# A nanobody against a Pseudomonas pyocin immunity protein

The site on this Pseudomonas pyocin immunity protein posed a problem of mixed chemistry. Its strands and loops placed arginines, lysines and acidic residues among aliphatic and aromatic side chains, so a binder had to cover nonpolar surface without leaving charges buried and unpaired. All structures and binding outcomes described here came from computation, not from measurement.

Target sequence: MTVSIIDYINGLGKRWRVLAENGTLTNQRPVGLYAGAQVLCLFPVTGVALEFDLEDEILQRVHVITQASELRGPSYQGALPGDLDGVCNKAEVRAKLGKAVKEVGPVKLSEPVGMVGGWDGFHYAMKDGEVLFLMVRYTLSDSVESITFEKARALQH

Starting nanobody sequence: QVQLVESGGGSVQAGGSLRLSCVASGDTYYTYAIGWFRQAPGKEREGVAALYGDNGRTYYADSVKGRFTVSLDNAKNTVYLQMNSLKPEDTALYYCAARFDSFFPKNVFSYMEYWGQGTQVTVSA

Structure prediction before any mutation:
């Protein structure tokens, strides 16, 4: 059985049980990572974290680590979807995805983490017309560290 | 860029109540979580209460559960912290903070990107 990152991304908006029944996931239930967690998580392969809503267990986010770091963990070694595969740095990301809808520069975090690179947010259209929001995180040297896939939020005004 | 401005701090006797406000301005789209932290003299800053931007769920430190309530007024882009049954140990500088990064290796209080300047709360015995 071979499950690709695209299969996890296509699972966005579906309940954990549906994904377990259709073979995308095993029957291992998602769990909270700390007391009082408001989300449930699964780690189906190295470098991929799946985030589920606590109450309805809908898959809300697919997190993919593309470069190992102390903050995010070990990297995913498989292919990324479409034009994202092989993209290594901020300039390449922006060339492929166009103008970010949100840009955040490097920031100093509290706790033991210290300085981290920034991130870009993009709206990304899937072939079926669904629009995702991608958060592409960078190292301090602007290499791609991780990517989060989620459904785009409705416009707020 | 996001700006967070706290208000509503002050002095109150034990058992009293205060309501803190945090007005968020700037590029607030896709906020993952916004919350309240506090720092008492000689102590490390600690998370108090948070609200998740996508589903409205709240999360509280054990020391304030049942006494503090975090809420959001979307129309005013303002997050509130209602503090009831205040105790002298609640005396601290209270900060509003926001996080857009949705990656979650630790609890919501472990990672915040933007901070307000703080508002002082003093609870006398």
């Amino acid at each position: 059985m071979t499950v690709s990152i695209i299969d996890y991304i296509n699972g966005l908006g579906k309940r954990w049980r549906v994904l377990a029944e259709n073979g995308t996931l095993t029957n291992q239930r998602p769990v909270g990572l700390y007391a009082g967690a408001q989300v449930l998580c699964l780690f189906p392969v190295t470098g991929v974290a799946l985030e589920f809503d606590l109450e309805d267990e809908i898959l809300q986010r697919v997190h993919v680590i593309t470069q190992a770091s102390e903050l995010r963990g070990p990297s995913y070694q498989g292919a990324l979807p479409g034009d994202l595969d092989g993209v290594c740095n901020k300039a390449e990301v922006r060339a492929k995805l166009g103008k970010a809808v949100k840009e955040v520069g490097p920031v100093k975090l509290s706790e033991p983490v210290g300085m981290v690179g920034g991130w870009d947010g993009f709206h990304y259209a899937m072939k079926d017309g669904e629009v995702l929001f991608l958060m592409v995180r960078y190292t301090l040297s602007d290499s791609v560290e991780s990517i989060t896939f989620e459904k785009a939020r409705a416009l707020q005004h | 860029q996001v700006q967070l401005v706290e208000s509503g701090g002050g002095s109150v006797q034990a058992g009293g109540s205060l309501r803190l406000s945090c007005v968020a301005s700037g590029d607030t789209y896709y906020t993952y979580a916004i919350g309240w932290f506090r720092q008492a003299p000689g102590k490390e800053r600690e998370g108090v209460a948070a609200l998740y931007g996508d589903n409205g769920r709240t999360y509280y430190a054990d020391s304030v559960k049942g006494r503090f309530t975090v809420s959001l007024d979307n129309a005013k882009n303002t997050v509130y912290l209602q503090m009831n049954s205040l105790k002298p140990e609640d005396t601290a500088l209270y900060y509003c903070a926001a996080r857009f990064d949705s990656f979650f290796p630790k609890n919501v209080f472990s990672y915040m990107e933007y901070w307000g300047q703080g508002t002082q709360v003093t609870v006398s015995a």

Residues were numbered sequentially along each chain, without an antibody numbering scheme. Every change was made in the binder, and each variant was compared with the parent sequence, meaning the best design at that point.

## The aromatic residues of CDR1 and CDR3

The paired change p.Tyr32Ile/p.Phe103Lys likely disfavored complex formation, and by a wide margin. In the parent, binder Tyr32 in CDR1 lay against target Arg61, while Phe103 in CDR3 nestled among target Ala49, His63, Ile65, Arg72 and Arg137. The variant could not be placed reliably on the target. A lysine near two arginines would be expected to meet repulsion, but the two changes could not be judged separately.

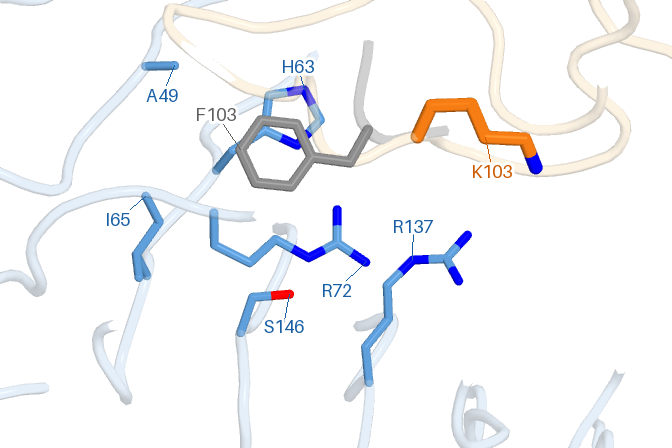
The p.Phe103Lys change beside target His63, Ile65, Arg72 and Arg137, with the old side chain in gray, the new one in orange and target residues in blue. In every panel, a dashed line is a polar contact in that particular model; the text goes by what most predictions agree on, which may be fewer bonds.

For binding to the target, p.Tyr32Gln alone was predicted to be detrimental. The tyrosine's contact with target Arg61 gave way to a glutamine that only grazed target Glu51 and Arg153. New hydrogen bonds to target Gln38 elsewhere did not compensate, which suggested that the broad ring covered this charged surface better than a flexible amide.

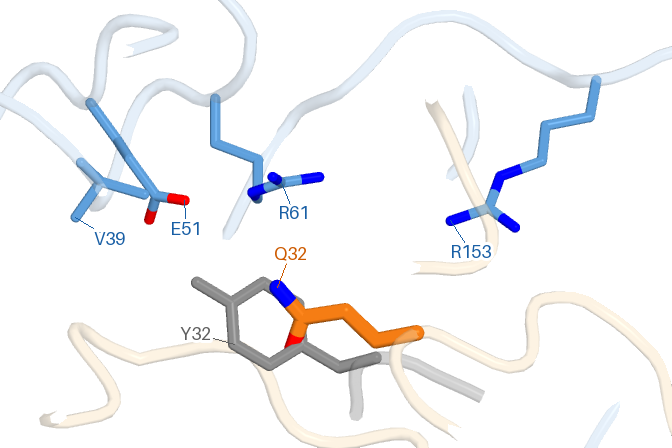
The p.Tyr32Gln change with target Val39, Glu51, Arg61 and Arg153.

## The end of CDR3 and the CDR2 flank

The complex formed with the binder bearing p.Glu113Ala was likely tighter than that of the parent. Binder Glu113 had sat at the fringe of target Val107, Leu109 and Trp119 with no salt bridge, and alanine made similarly faint contact with Val107, Lys108 and Leu109. The benefit plausibly came from removing an unpaired carboxylate from nonpolar surroundings. Binder Phe104 also settled against target Phe43 and Ala49, and the change was carried forward.

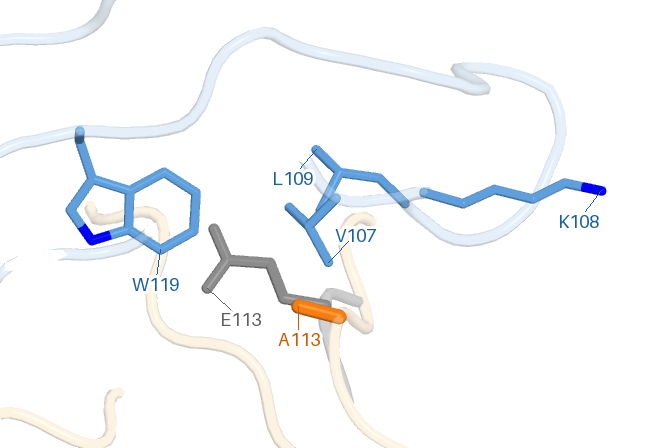
The p.Glu113Ala change with target Val107, Lys108, Leu109 and Trp119.

In CDR2, p.Tyr52Phe rendered the binder more potent at binding the target, according to the prediction. Binder Tyr52 had touched target Gln38 in the starting design but had no consistent partner in the current parent. Phenylalanine rested against Gln38, perhaps because the ring could sit closer without a hydroxyl to accommodate. This change also entered the parent sequence.

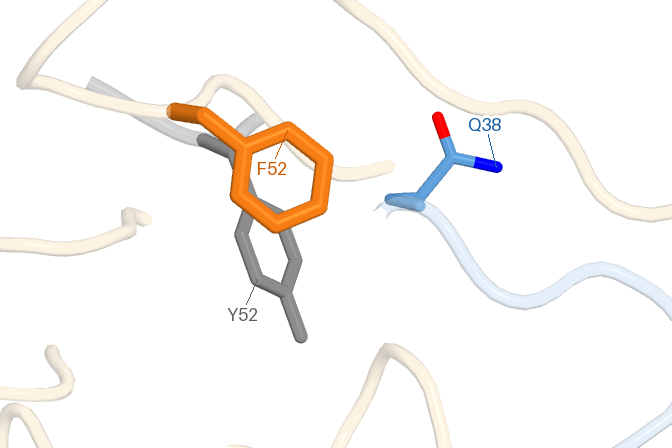
The p.Tyr52Phe change with target Gln38.

## The center of CDR3 and the target loops

The change p.Phe103Leu likely disfavored complex formation strongly. Leucine reached the same target residues as phenylalanine, namely His63, Ile65, Arg72 and Arg137, so the identity of the partners did not explain the loss. One possible reason was that a flat aromatic face can stack with histidine and arginine in a way that a branched aliphatic group cannot. Binder Tyr32 also lost its hydrogen bond to target Glu150.

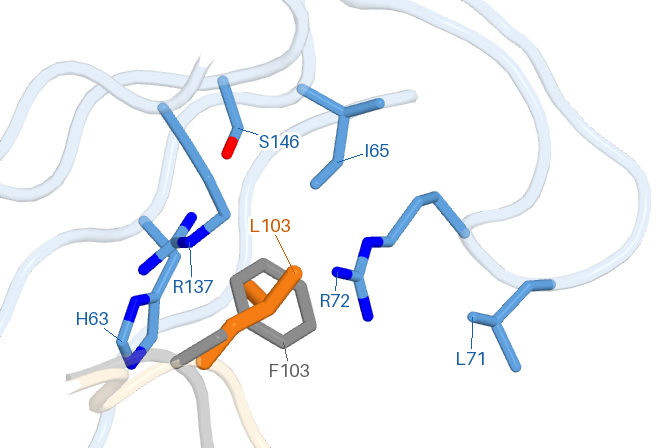
The p.Phe103Leu change among target His63, Ile65, Arg72 and Arg137.

The combination p.Ser110Asp/p.Met112Tyr was computed to be detrimental to binding. Binder position 110 only brushed the target's own Ser110, before and after. Binder Met112 had made backbone hydrogen bonds to that same serine, and tyrosine kept only the one between the two main chains. Contacts with target Tyr34, Gln38 and Arg153 were also lost elsewhere, and neither change could be blamed alone.

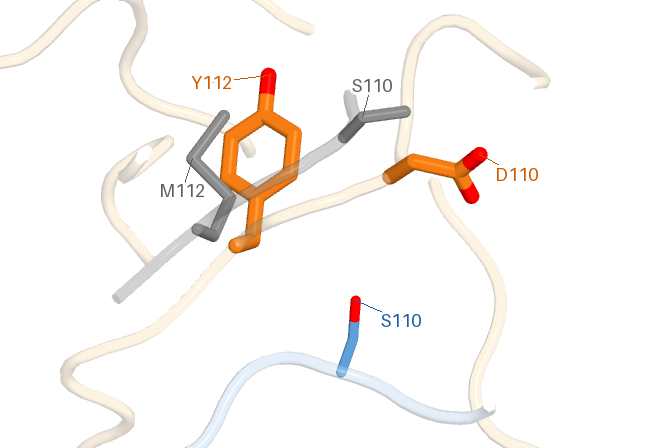
The p.Ser110Asp and p.Met112Tyr changes with target Ser110.

With p.Lys106Arg/p.Ser110Asp, the complex was likely tighter than with the parent. Binder Lys106 had lightly touched target Tyr34 and Glu70, whereas arginine skimmed Tyr34, Leu71, Pro112 and Val113. Binder Asp110 again stayed at the margin of target Ser110. The broad guanidinium group may have covered these loops better, but such faint contacts explained little and the credit belonged to the pair. Both changes were kept.

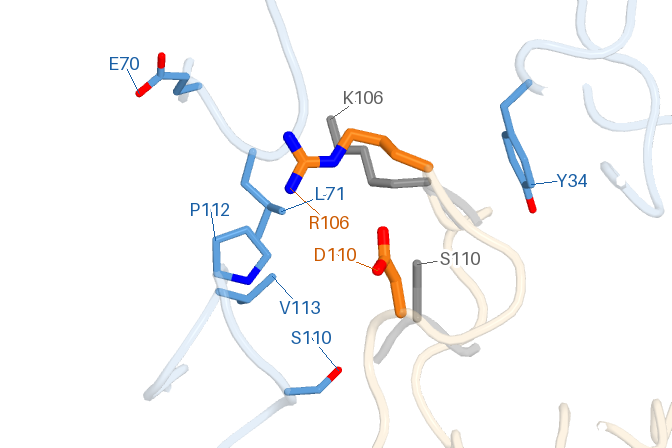
The p.Lys106Arg and p.Ser110Asp changes with target Tyr34, Glu70, Leu71, Ser110, Pro112 and Val113.

Introduced into this updated parent, p.Phe103Leu rendered the binder much less potent in the modelled interaction. Leucine stayed against target His63, Arg72 and Arg137 but this time fell short of Ile65. A new hydrogen bond from binder Tyr111 to target Arg72 did not make up the difference. The preference for the ring therefore held in a second sequence background.

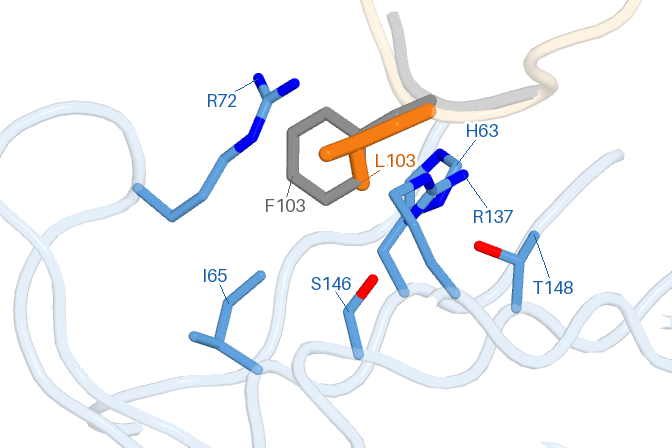
The p.Phe103Leu change with target His63, Ile65, Arg72, Arg137, Ser146 and Thr148.

Together, p.Arg106Gly/p.Phe109Tyr likely disfavored complex formation to a large degree. Glycine kept a trace of contact with target Tyr34 but left Leu71, Pro112 and Val113, while binder position 109 remained barely within reach of target Ser110. In CDR1, hydrogen bonds to target Lys102 and Glu150 disappeared. Glycine may have loosened CDR3, although a contribution from the added hydroxyl could not be excluded.

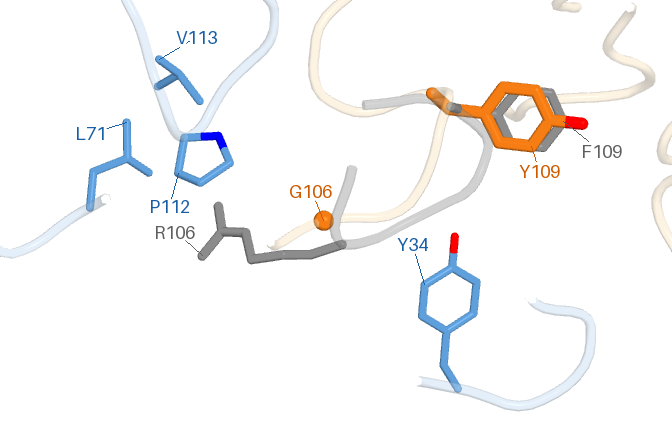
The p.Arg106Gly and p.Phe109Tyr changes with target Tyr34, Leu71, Pro112 and Val113.

For binding to the target, p.Phe103Ser was predicted to be severely detrimental. With the ring gone from between target His63, Ile65, Arg72 and Arg137, no trustworthy binding arrangement emerged. Serine offered neither bulk nor an aromatic face, and this single change suggested that binder Phe103 anchored the interface.

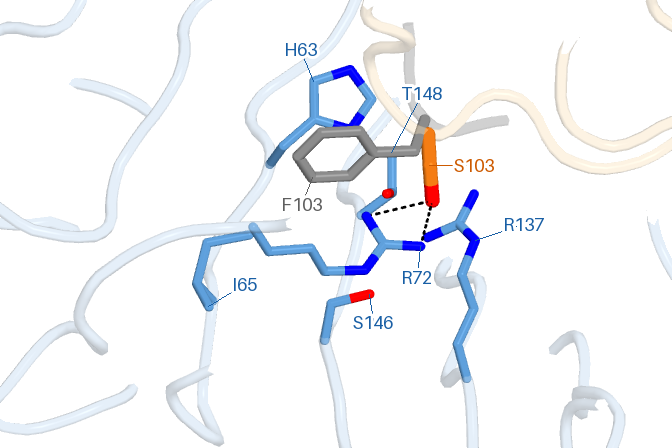
The p.Phe103Ser change among target His63, Ile65, Arg72 and Arg137.

The complex with the binder bearing p.Tyr111Ser/p.Ala113Leu was likely far looser than that of the parent. Binder Tyr111 had lain across target Leu71, Leu109 and Val113, and serine retained only the backbone hydrogen bond to target Ser110. Binder Leu113 did gain nonpolar contact with target Val107, Leu109 and Trp119. Either that gain was too small to replace the tyrosine or the larger residue itself shifted the binder, since Tyr30 in CDR1 also let go of target Arg153.

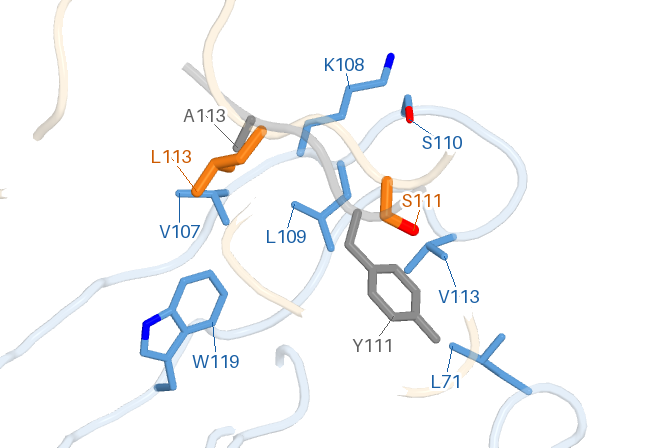
The p.Tyr111Ser and p.Ala113Leu changes with target Leu71, Val107, Leu109, Ser110, Val113 and Trp119.

## The arginine cluster and the rim of the site

The change p.Asp101Glu rendered the binder much less potent in the prediction. Binder Asp101, in CDR3, had formed salt bridges with target Arg72 and Arg137 while leaning on Trp119. Glutamate carried the same charge yet lost all of these interactions and merely grazed Arg137. One extra methylene apparently moved the carboxylate out of position, so geometry seemed to matter as well as charge.

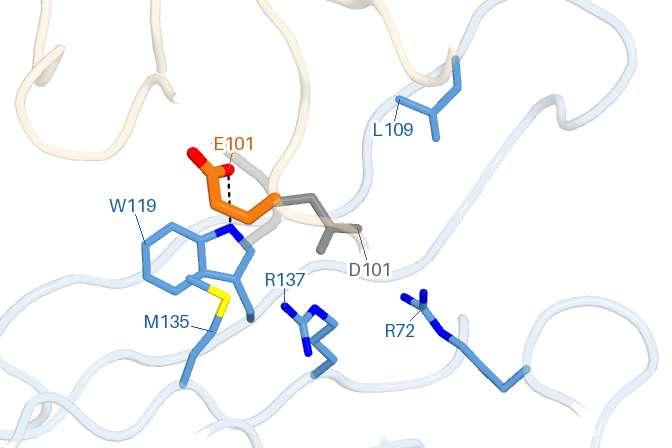
The p.Asp101Glu change with target Arg72, Leu109, Trp119, Met135 and Arg137.

Complex formation was likely strongly disfavored by p.Met112Trp. The backbone hydrogen bonds from this binder position to target Ser110 survived, so the local contacts did not account for the result. Farther away, binder Tyr29, Tyr30 and Asp101 lost interactions with target Lys102, Arg153 and Trp119, respectively. The bulky indole may have altered how the loop, and with it the whole binder, was seated.

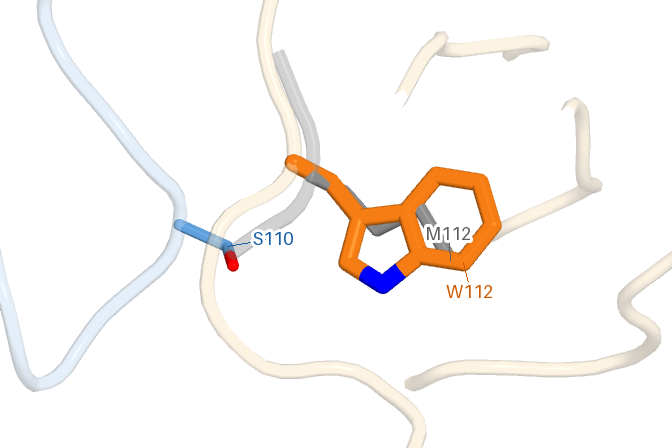
The p.Met112Trp change with target Ser110.

In CDR1, p.Tyr30Met was computed to be highly detrimental to binding. Methionine preserved the tyrosine's contact with target Phe133 and Arg153 but could not replace its hydrogen bond to the Arg153 backbone. Nearby, binder Tyr32 lost its hold on target Glu150. Nonpolar bulk alone seemed insufficient where a rigid ring had also positioned a hydroxyl.

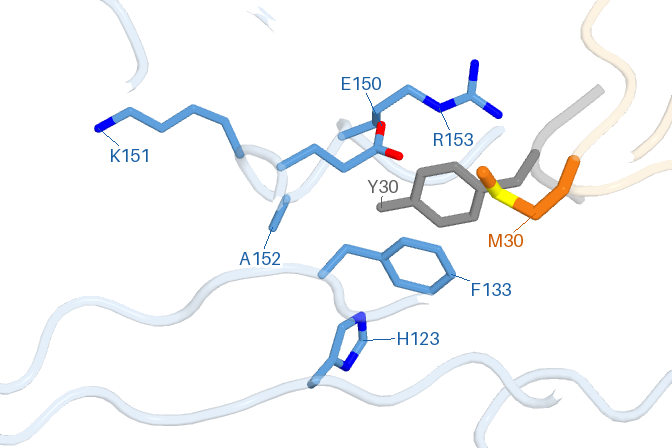
The p.Tyr30Met change with target His123, Phe133, Glu150 and Arg153.

The binder bearing p.Arg106Val likely formed a much looser complex than the parent. Like glycine earlier, valine remained near target Tyr34 but no longer reached Leu71, Pro112 or Val113. With no accompanying change, this variant showed that the arginine mattered in the predictions despite its light contacts. Its length or charge may have been responsible, or the beta-branched valine may have suited the loop poorly.

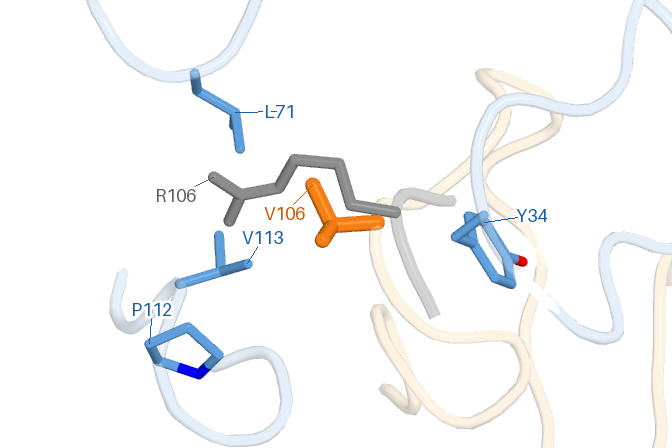
The p.Arg106Val change with target Tyr34, Leu71, Pro112 and Val113.

## CDR3 against the target strands

The pair p.Phe103Leu/p.Met112Tyr rendered the binder less potent, as modelled. Leucine again lost target Ile65, though its backbone gained a hydrogen bond to Arg72, and binder Tyr112 kept only the main-chain pairing with target Ser110. Binder Phe104 also drew away from target Cys41. The penalty was milder than for p.Phe103Leu alone, so an aromatic residue at position 112 was evidently not harmful in every setting.

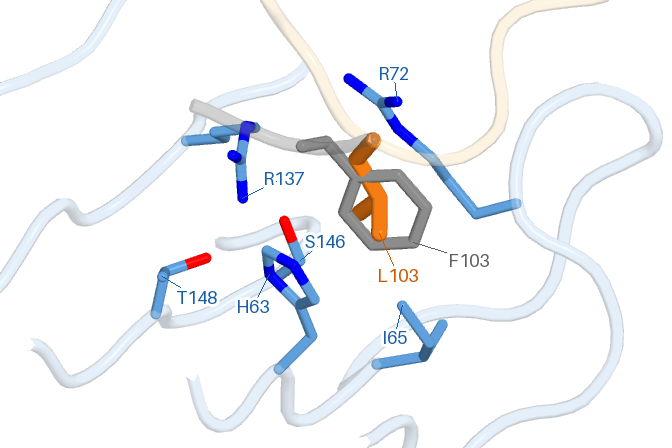
The p.Phe103Leu change with target His63, Ile65, Arg72 and Arg137.

The combination p.Phe103Leu/p.Tyr111Gly likely disfavored complex formation heavily. Leucine once more missed target Ile65, and glycine gave up the tyrosine's contacts with target Leu71, Leu109 and Val113 while keeping the backbone hydrogen bond to Ser110. Because the leucine was already very costly alone, the effect of removing binder Tyr111 could not be separated out.

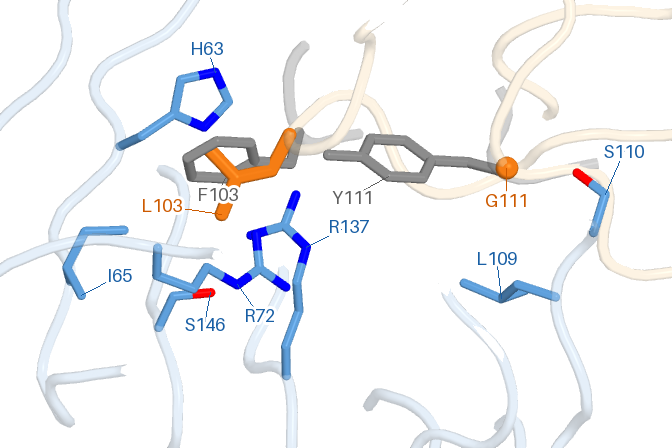
The p.Phe103Leu and p.Tyr111Gly changes with target His63, Ile65, Arg72, Leu109, Ser110 and Arg137.

For binding to the target, p.Ser102Pro was predicted to be very detrimental. Binder Ser102 had rested against target Met135 and hydrogen-bonded to Arg137, whereas proline made only glancing contact with Glu51, Arg61 and Arg137. Proline has no hydrogen-bond donor and constrains the backbone, either of which could have disturbed the segment between binder Asp101 and Phe103.

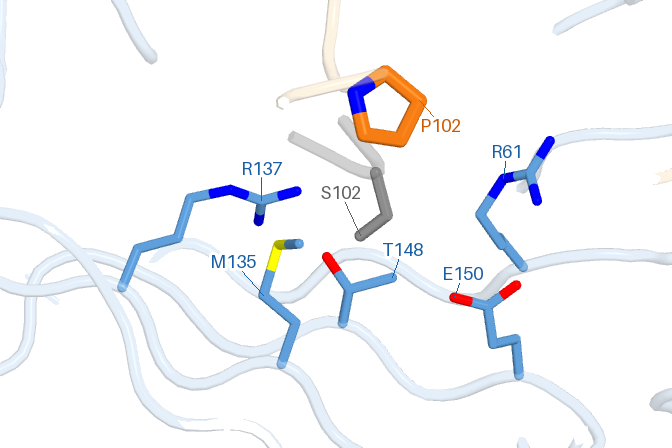
The p.Ser102Pro change with target Arg61, Met135, Arg137, Thr148 and Glu150.

## The resulting design and the needs of the site

The best design carried p.Tyr52Phe/p.Lys106Arg/p.Ser110Asp/p.Glu113Ala. It was predicted to bind far better than the starting nanobody, and its interface was modelled with confidence.

Final nanobody sequence: QVQLVESGGGSVQAGGSLRLSCVASGDTYYTYAIGWFRQAPGKEREGVAALFGDNGRTYYADSVKGRFTVSLDNAKNTVYLQMNSLKPEDTALYYCAARFDSFFPRNVFDYMAYWGQGTQVTVSA

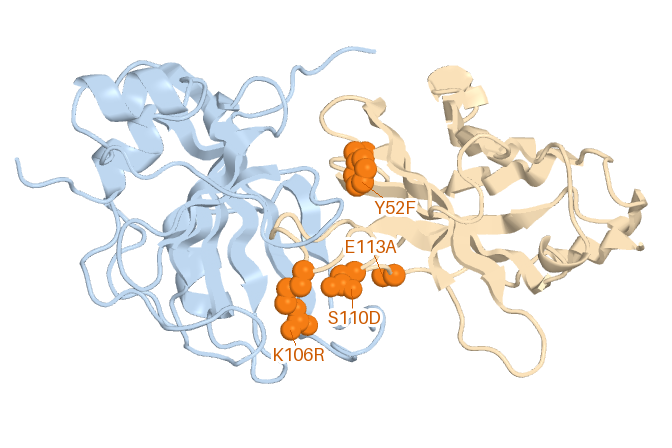
The whole final complex, with the target in pale blue, the binder in pale orange and the side chains that differ from the start as orange spheres.

The predictions favored a precisely fitted CDR3 core. Binder position 101 needed a short acidic side chain to bridge target Arg72 and Arg137, position 102 a small hydrogen-bonding one, and position 103 an aromatic ring against His63, Ile65 and the same arginines. Binder Phe104, never varied, covered the neighboring patch of target Leu33, Cys41, Phe43, Ala49 and His63. Binder Tyr111 covered target Leu71, Leu109 and Val113, although it was only ever replaced alongside other changes.

Around that core, the predictions favored tyrosines at binder positions 30 and 32, hydrogen-bonded to the target Arg153 backbone and to Glu150, and phenylalanine at 52 against target Gln38. They also favored arginine at 106, adopted together with Asp110, and alanine over glutamate at 113. In CDR2, the untested binder residues Asp54 and Arg57 supplied salt bridges, the first to target Arg61 and Arg153 and the second to Asp53 and Glu55.

The predictions argued against an unpaired acid beside target Val107, Leu109 and Trp119, a short residue at binder position 106, proline at 102 and tryptophan at 112. In the core, they disfavored even the conservative replacements of Asp101 with glutamate and Phe103 with leucine.